# Nanobody substitutions against a MerR family regulator

The target is a MerR family transcriptional regulator from Nocardiaceae.

Target sequence: MAQVALCGSSVVAERFGVSRETVRRWALTGVLVPVVTTPGGHRRYSVADVDALASREDSSHESGDLGC

Starting nanobody, numbered sequentially rather than by an antibody scheme: QVQLQESGGGLVQPGGSLRLSCAASGLISSIIAMSWYRQAPGKERELVATTNYVVDKTQYADSVKGRFTISRDNAKNTVSLQMNSLKPEDTAVYYCNLVQRRGGEYVHYWGQGTQVTVSS

Backbone model:
């Protein structure tokens, strides 16, 4: 059985230093796609997806190694 | 500045199909996602479909799953929405949205919308 490491909105919020409401807005606008919503209504996110989005924080550097 | 141009809307009978396209142009660098939203008269705008560029995942509203398919052409910065088995309740203005990372923020860009009308 394939395994996907999952985390909840609080873990994502702590990871990025944002509110859980910001994480909710990311889910509702496509910035971070939830893997599943539990019967209690809680969204779960792939840790790999969260890591990928976090890596984009570093790529927001507007200048650099690509040169002009 | 990013500009989005939707096309492909129109009038179609129930059970019919339409294909919407959205072409993005301008200062495009770090796309996070492209999405389709819709808004029917008197209702709130709702997410219909999204394609995430960071992890190559798609998301659909429950009401359109199995009927609508989002696809993209990265070479042209174009996203399409294939709409099959259309119902009167799909009648709405459909908006394209692009979100990209600019200066440490997620910035959303919207098109002008294209009307889809499903009626006999």
């Amino acid at each position: 059985m394939a395994q996907v490491a999952l985390c909840g909105s609080s873990v994502v919020a702590e990871r990025f230093g944002v509110s859980r409401e910001t994480v909710r807005r990311w889910a509702l606008t496509g910035v971070l796609v939830p893997v599943v919503t539990t019967p209690g209504g809680h969204r779960r996110y792939s840790v790999a997806d969260v890591d990928a989005l976090a890596s984009r924080e570093d790529s927001s550097h507007e200048s650099g190694d690509l040169g002009c | 500045q990013v500009q989005l141009q939707e096309s492909g809307g129109g009038l179609v009978q129930p059970g019919g199909s339409l294909r919407l396209s959205c072409a993005a142009s301008g200062l495009i660098s770090s796309i996070i996602a492209m999405s389709w939203y819709r808004q029917a008269p008197g209702k709130e705008r709702e997410l219909v479909a999204t394609t995430n560029y960071v992890v190559d995942k798609t998301q659909y509203a429950d009401s359109v799953k199995g009927r609508f398919t989002i696809s993209r052409d990265n070479a042209k910065n174009t996203v399409s929405l294939q709409m099959n088995s259309l119902k009167p309740e799909d009648t709405a203005v459909y908006y394209c949205n692009l979100v990209q990372r600019r200066g440490g923020e997620y910035v959303h860009y919207w098109g002008q919308g294209t009307q889809v009308t499903v009626s006999s």

All structures and binding effects here come from computation, not from measurement.

## 1. What does G104→S/Y106→S do to the starting design?

It underperforms badly in silico, so the starting design remains the baseline, the best so far. No reliable pose emerges. In the binder's CDR3, G104 has no steady contact, but Y106 rests on target W26 and V31. Serine probably cannot replace that ring, although losing glycine's flexibility may also matter.

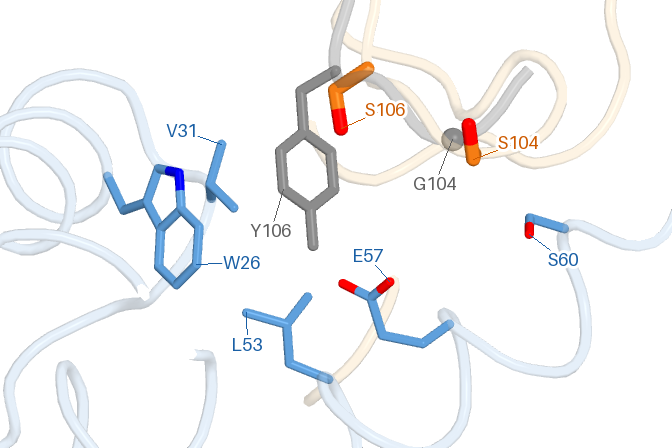
Y106→S/G104→S overlaid on the baseline pose near target W26 and V31, with old side chains gray, new ones orange and target residues blue. Only one of the repeated predictions is pictured each time, with dashes for its possible hydrogen bonds; some don't hold up in repeat predictions, and the text doesn't count them.

## 2. How does A33→S/G104→R fare?

The pair is far inferior by the score, and its placement is uncertain. The binder's A33, in CDR1, sits against target G30, where a hydroxyl may fit poorly. Arginine also adds bulk and charge to CDR3, so either substitution could be responsible.

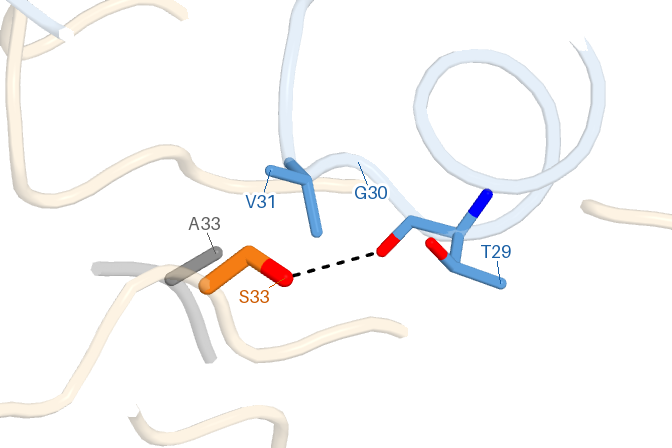
A33→S beside target T29, G30 and V31.

## 3. What comes of S29→G/Y106→F?

This variant outperforms the baseline in silico and replaces it. The binder's F106 keeps tyrosine's contacts with target W26 and V31 and adds L53, suggesting that a ring without a hydroxyl suits this hydrophobic patch. G29 in CDR1 only grazes target S59. Elsewhere, binder Q59 gains a hydrogen bond while S30 loses one, and neither substitution can take sole credit.

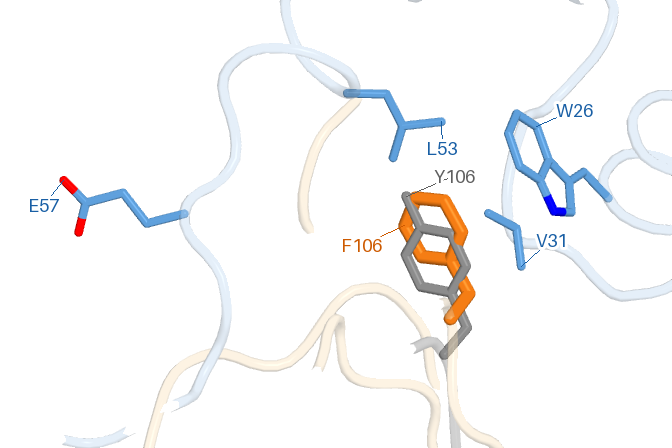
Y106→F with target W26, V31 and L53.

## 4. What about V55→N/Q100→H?

The result is inferior by the score. In the binder's CDR2, N55 gains a hydrogen bond to target D49 but gives up valine's contact with V33. In CDR3, H100 loses glutamine's packing against target S59. The new bond may not repay these losses.

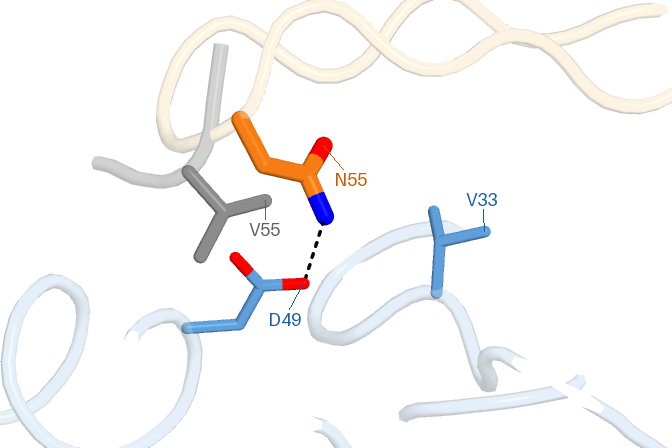
V55→N near target V33 and D49.

## 5. Where does I28→N/R101→Y lead?

It underperforms in silico. The binder's R101 hydrogen-bonds to the backbone of target L53, A54 and R56, around a helix end, and pairs backbones with S59. Y101 merely lies against target R56 and E57. That lost network is the likelier cause, since binder I28 only brushes the target and N28 makes no steady contact.

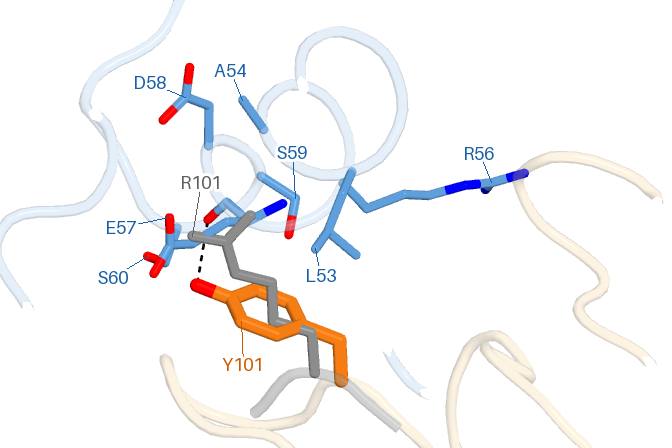
R101→Y alongside target L53, A54, R56 and E57.

## 6. What is the effect of Q59→L/G104→Y?

By the score, the variant is inferior. In CDR2, leucine loses the hydrogen bond from binder Q59 to the target's A27 backbone, along with packing on V33. In CDR3, tyrosine loses G104's backbone bond to target D58. Neither larger hydrophobic surface finds a substantial new partner.

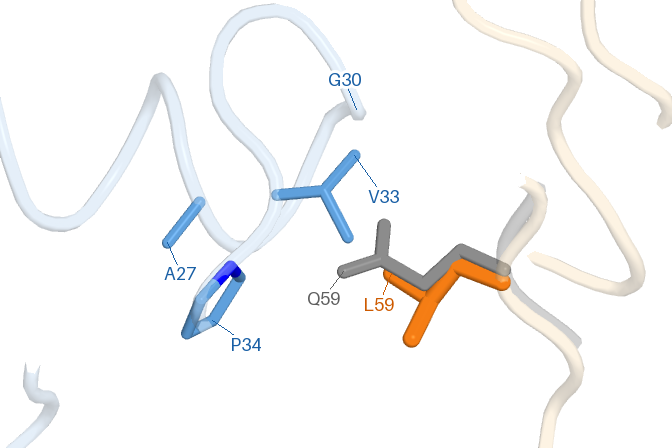
Q59→L near target A27 and V33.

## 7. How does G29→L/I31→P compare?

It underperforms by a wide margin, with no dependable pose. The binder's I31 hydrogen-bonds through its backbone to target R56. Proline has no amide hydrogen and restricts the chain, so it may disrupt this part of CDR1, as might leucine in place of the flexible G29.

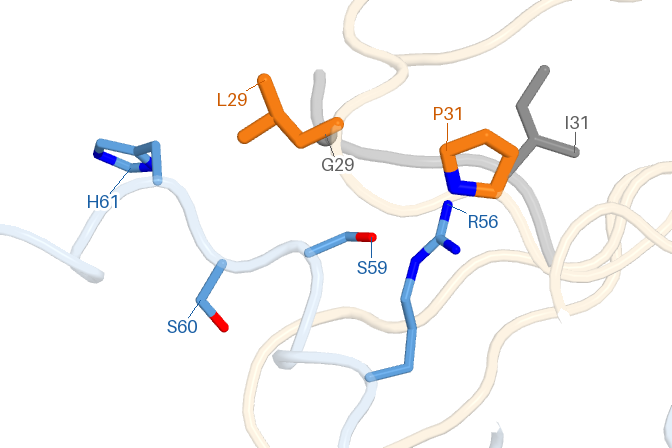
I31→P/G29→L overlaid on the baseline pose near target R56 and S59.

## 8. What happens with Q59→P/R101→K?

The pair is superior by the score and becomes the baseline. Binder K101 retains the bonds to the backbone of target A54, R56 and S59, drops the one to L53, and packs against R56 and D58. P59 touches target V33 but forfeits the A27 bond. Binder L47, V54 and V99 gain contacts with target T29, L53 and V31 respectively, so closer overall packing may explain the gain.

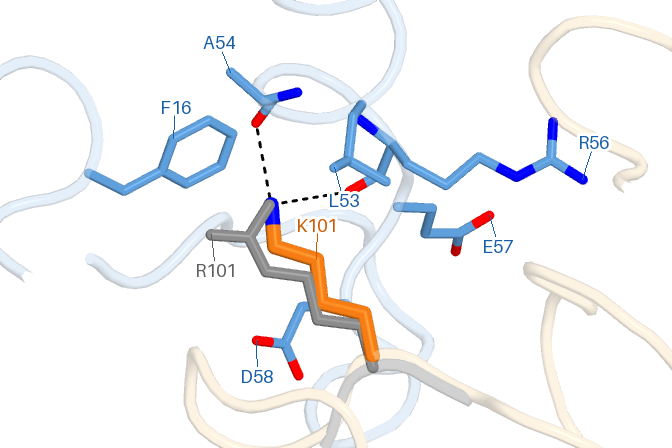
R101→K among target A54, R56 and D58.

## 9. What does T50→Q/F106→Y yield?

This design is far inferior by the score and cannot be placed with confidence. The binder's T50, in CDR2, lies against target G30, where a longer glutamine may lack room. Tyrosine at 106 allowed a pose in the starting design, which points suspicion toward position 50 without isolating it.

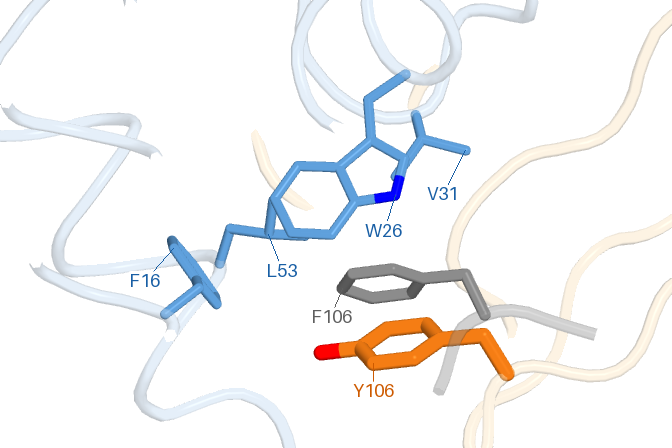
F106→Y overlaid on the baseline pose near target W26, V31 and L53.

## 10. How about I31→L/V99→W?

It performs about the same in silico, and the baseline stays. Binder L31 keeps the backbone bond to target R56. In CDR3, W99 extends valine's contact with target V31 to W26 and T29. However, binder I32 and H108 lose their contacts with V31 and T29, so the large ring may simply displace its neighbors.

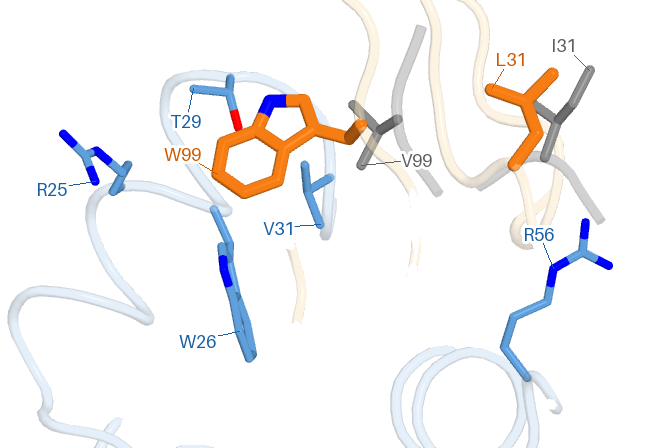
V99→W/I31→L with target W26, T29, V31 and R56.

## 11. What follows from I28→T/K101→L?

The variant underperforms in silico. Binder position 28 has no steady contact either way. L101 packs against target R56 and E57, but its side chain cannot donate lysine's hydrogen bonds. The pose shifts, and binder G103 and G104 lose their bonds to target D58, suggesting that lysine anchors the loop.

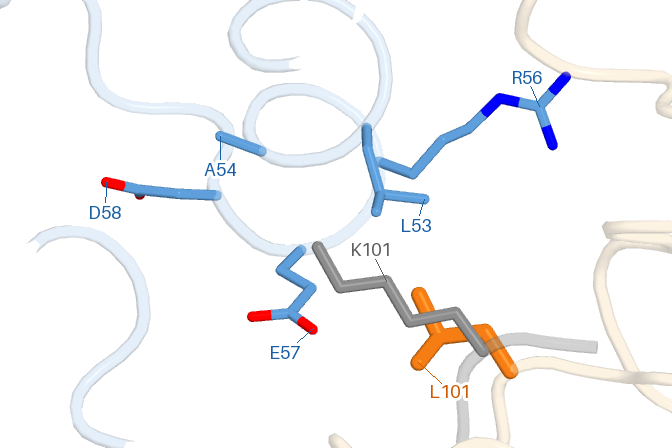
K101→L near target A54, R56, E57 and D58.

## 12. How does T50→Y/Y53→I turn out?

It is much inferior by the score, and no credible pose is found. The binder's Y53 has only glancing contact with target R56, whereas T50 sits directly on G30. A second larger residue at 50 strengthens the inference that space there is tight, though isoleucine could also disturb CDR2.

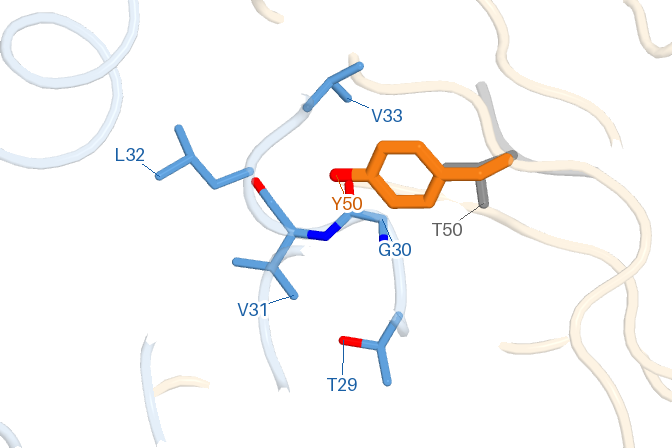
T50→Y overlaid on the baseline pose beside target G30 and V31.

## 13. What does S30→K/G104→W bring?

The pair underperforms in silico. Binder K30 turns serine's faint contacts into packing on target R56 and a salt bridge with E57, while W104 reaches target F16 and A54. But the backbone bond from 104 to target D58 disappears, as does K101's packing there. The original loop arrangement may be worth more than the additions.

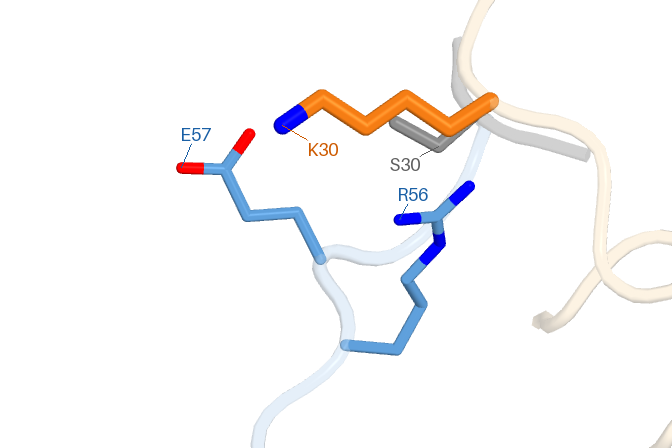
S30→K next to target R56 and E57.

## 14. What is the outcome of K101→S/G104→A?

It falls far below the baseline by the score. Binder S101 holds none of lysine's contacts, probably because it is too short, and A104 trades the bond to target D58 for a light touch on E57. The pose moves, and binder I31 loses its bond to target R56 while I32 and V54 leave L53.

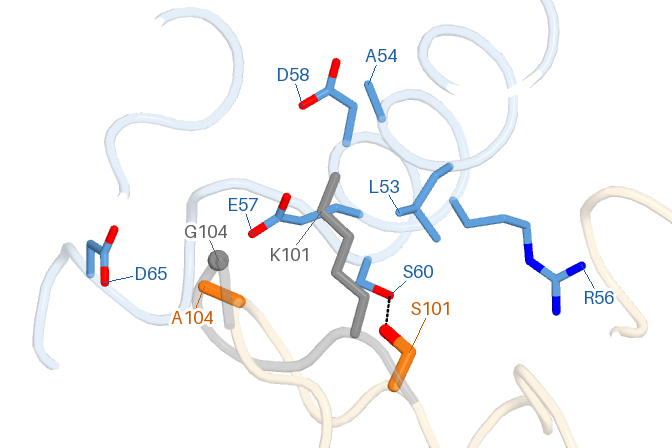
K101→S/G104→A near target A54, R56, E57 and D58.

## 15. How does K101→R/F106→Y perform?

Restoring these two starting residues is inferior by the score. Binder Y106 touches the same target residues as phenylalanine, W26, V31 and L53, but R101 makes no steady contact. Arginine bonded well here in an earlier baseline, so its fit seems to depend on the surrounding sequence.

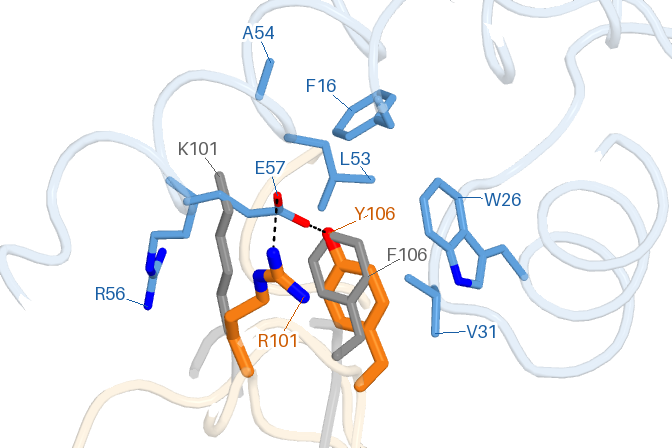
K101→R/F106→Y with target W26, V31, L53, A54 and R56.

## 16. What results from I31→M/R102→F?

This variant underperforms in silico. Binder M31 preserves the backbone bond to target R56, and F102, like the arginine before it, scarcely meets the target. Neighboring K101, however, loses its bonds to target A54 and S59, so the cost may be indirect.

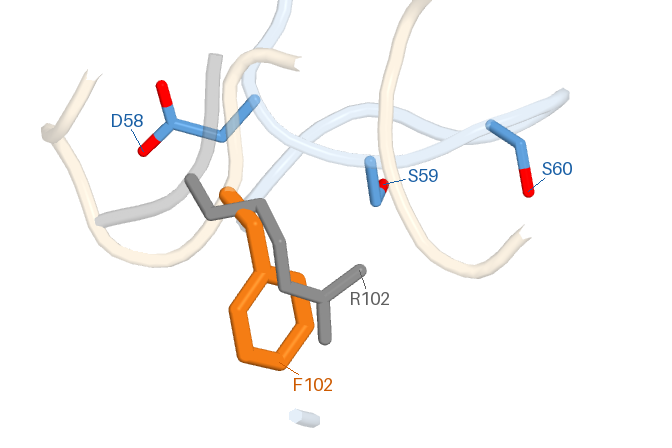
R102→F near target D58, S59 and S60.

## 17. Where does V55→S/K57→R stand?

It strongly outperforms the baseline in silico and takes its place. The contacts do not explain the jump: in CDR2, binder S55 still touches target D49, and R57 keeps lysine's packing on V33 and salt bridge with D49. Serine may suit an acidic neighbor better than valine does, or arginine may pair with it more favorably.

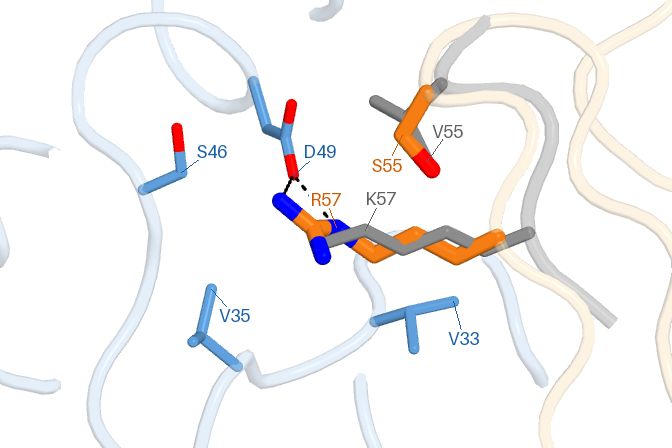
K57→R/V55→S with target V33 and D49.

## 18. What do we see with N52→L/P59→L?

The design underperforms severely in silico and has no trustworthy pose. The binder's N52, in CDR2, hydrogen-bonds to the backbone of target G30 and V31, which leucine's side chain cannot do. Both N52 and P59 also touch target V33, so replacing proline may add to the damage.

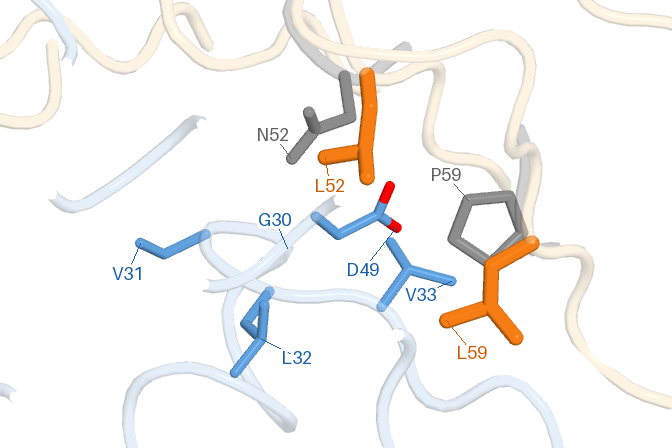
N52→L/P59→L near target G30, V31 and V33.

## 19. What does N52→G/R57→A produce?

By the score it is far inferior, and its position on the target is unresolved. The substitutions remove binder N52's hydrogen-bonding amide and R57's charged partner for target D49, along with both side chains that packed on V33. Either loss could be decisive.

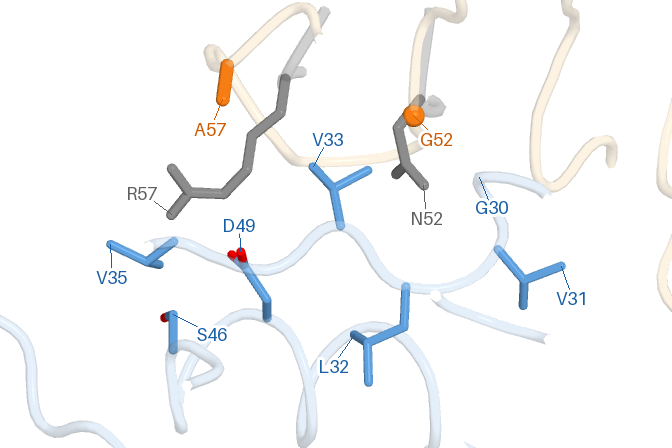
R57→A/N52→G overlaid on the baseline pose near target G30, V31, V33 and D49.

## Which design comes out on top?

The design from trial 17 is best, carrying S29→G/V55→S/K57→R/Q59→P/R101→K/Y106→F. It far outperforms the starting nanobody in silico, and its interface is predicted with confidence.

Final sequence: QVQLQESGGGLVQPGGSLRLSCAASGLIGSIIAMSWYRQAPGKERELVATTNYVSDRTPYADSVKGRFTISRDNAKNTVSLQMNSLKPEDTAVYYCNLVQKRGGEFVHYWGQGTQVTVSS

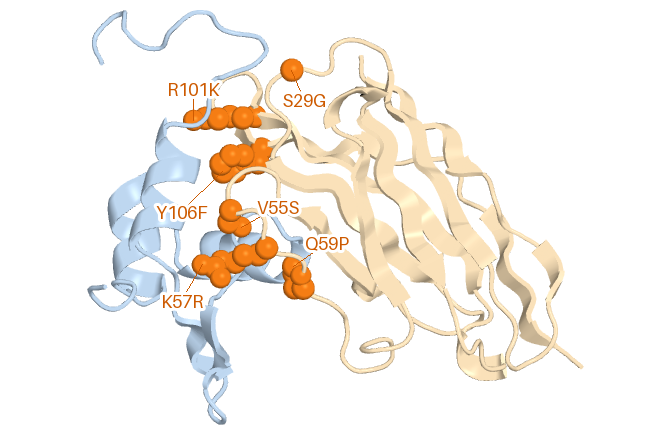
The final complex, with the target pale blue, the binder pale orange and side chains that differ from the start as orange spheres.

## What does this target want from a binder?

The predictions favor hydrophobic cover for target W26, V31 and L53, supplied by phenylalanine at binder position 106 with help from I32, V54 and V99. They also favor hydrogen bonds to exposed target backbone: binder N52 to G30 and V31, and binder K101 to A54, R56 and S59. The binder's backbone bonds to target R56 from position 31, where isoleucine, leucine and methionine all keep the link, and to D58 from glycines 103 and 104. Around target V33 and D49, the favored binder combination is S55, a positively charged R57 and P59.

The modelled results argue against bulk at binder position 50, proline at 31, uncharged residues at 101, and replacing N52 or G104. Because every trial pairs two substitutions, these individual preferences remain inferences. An added salt bridge or larger ring brings no predicted gain when existing contacts give way.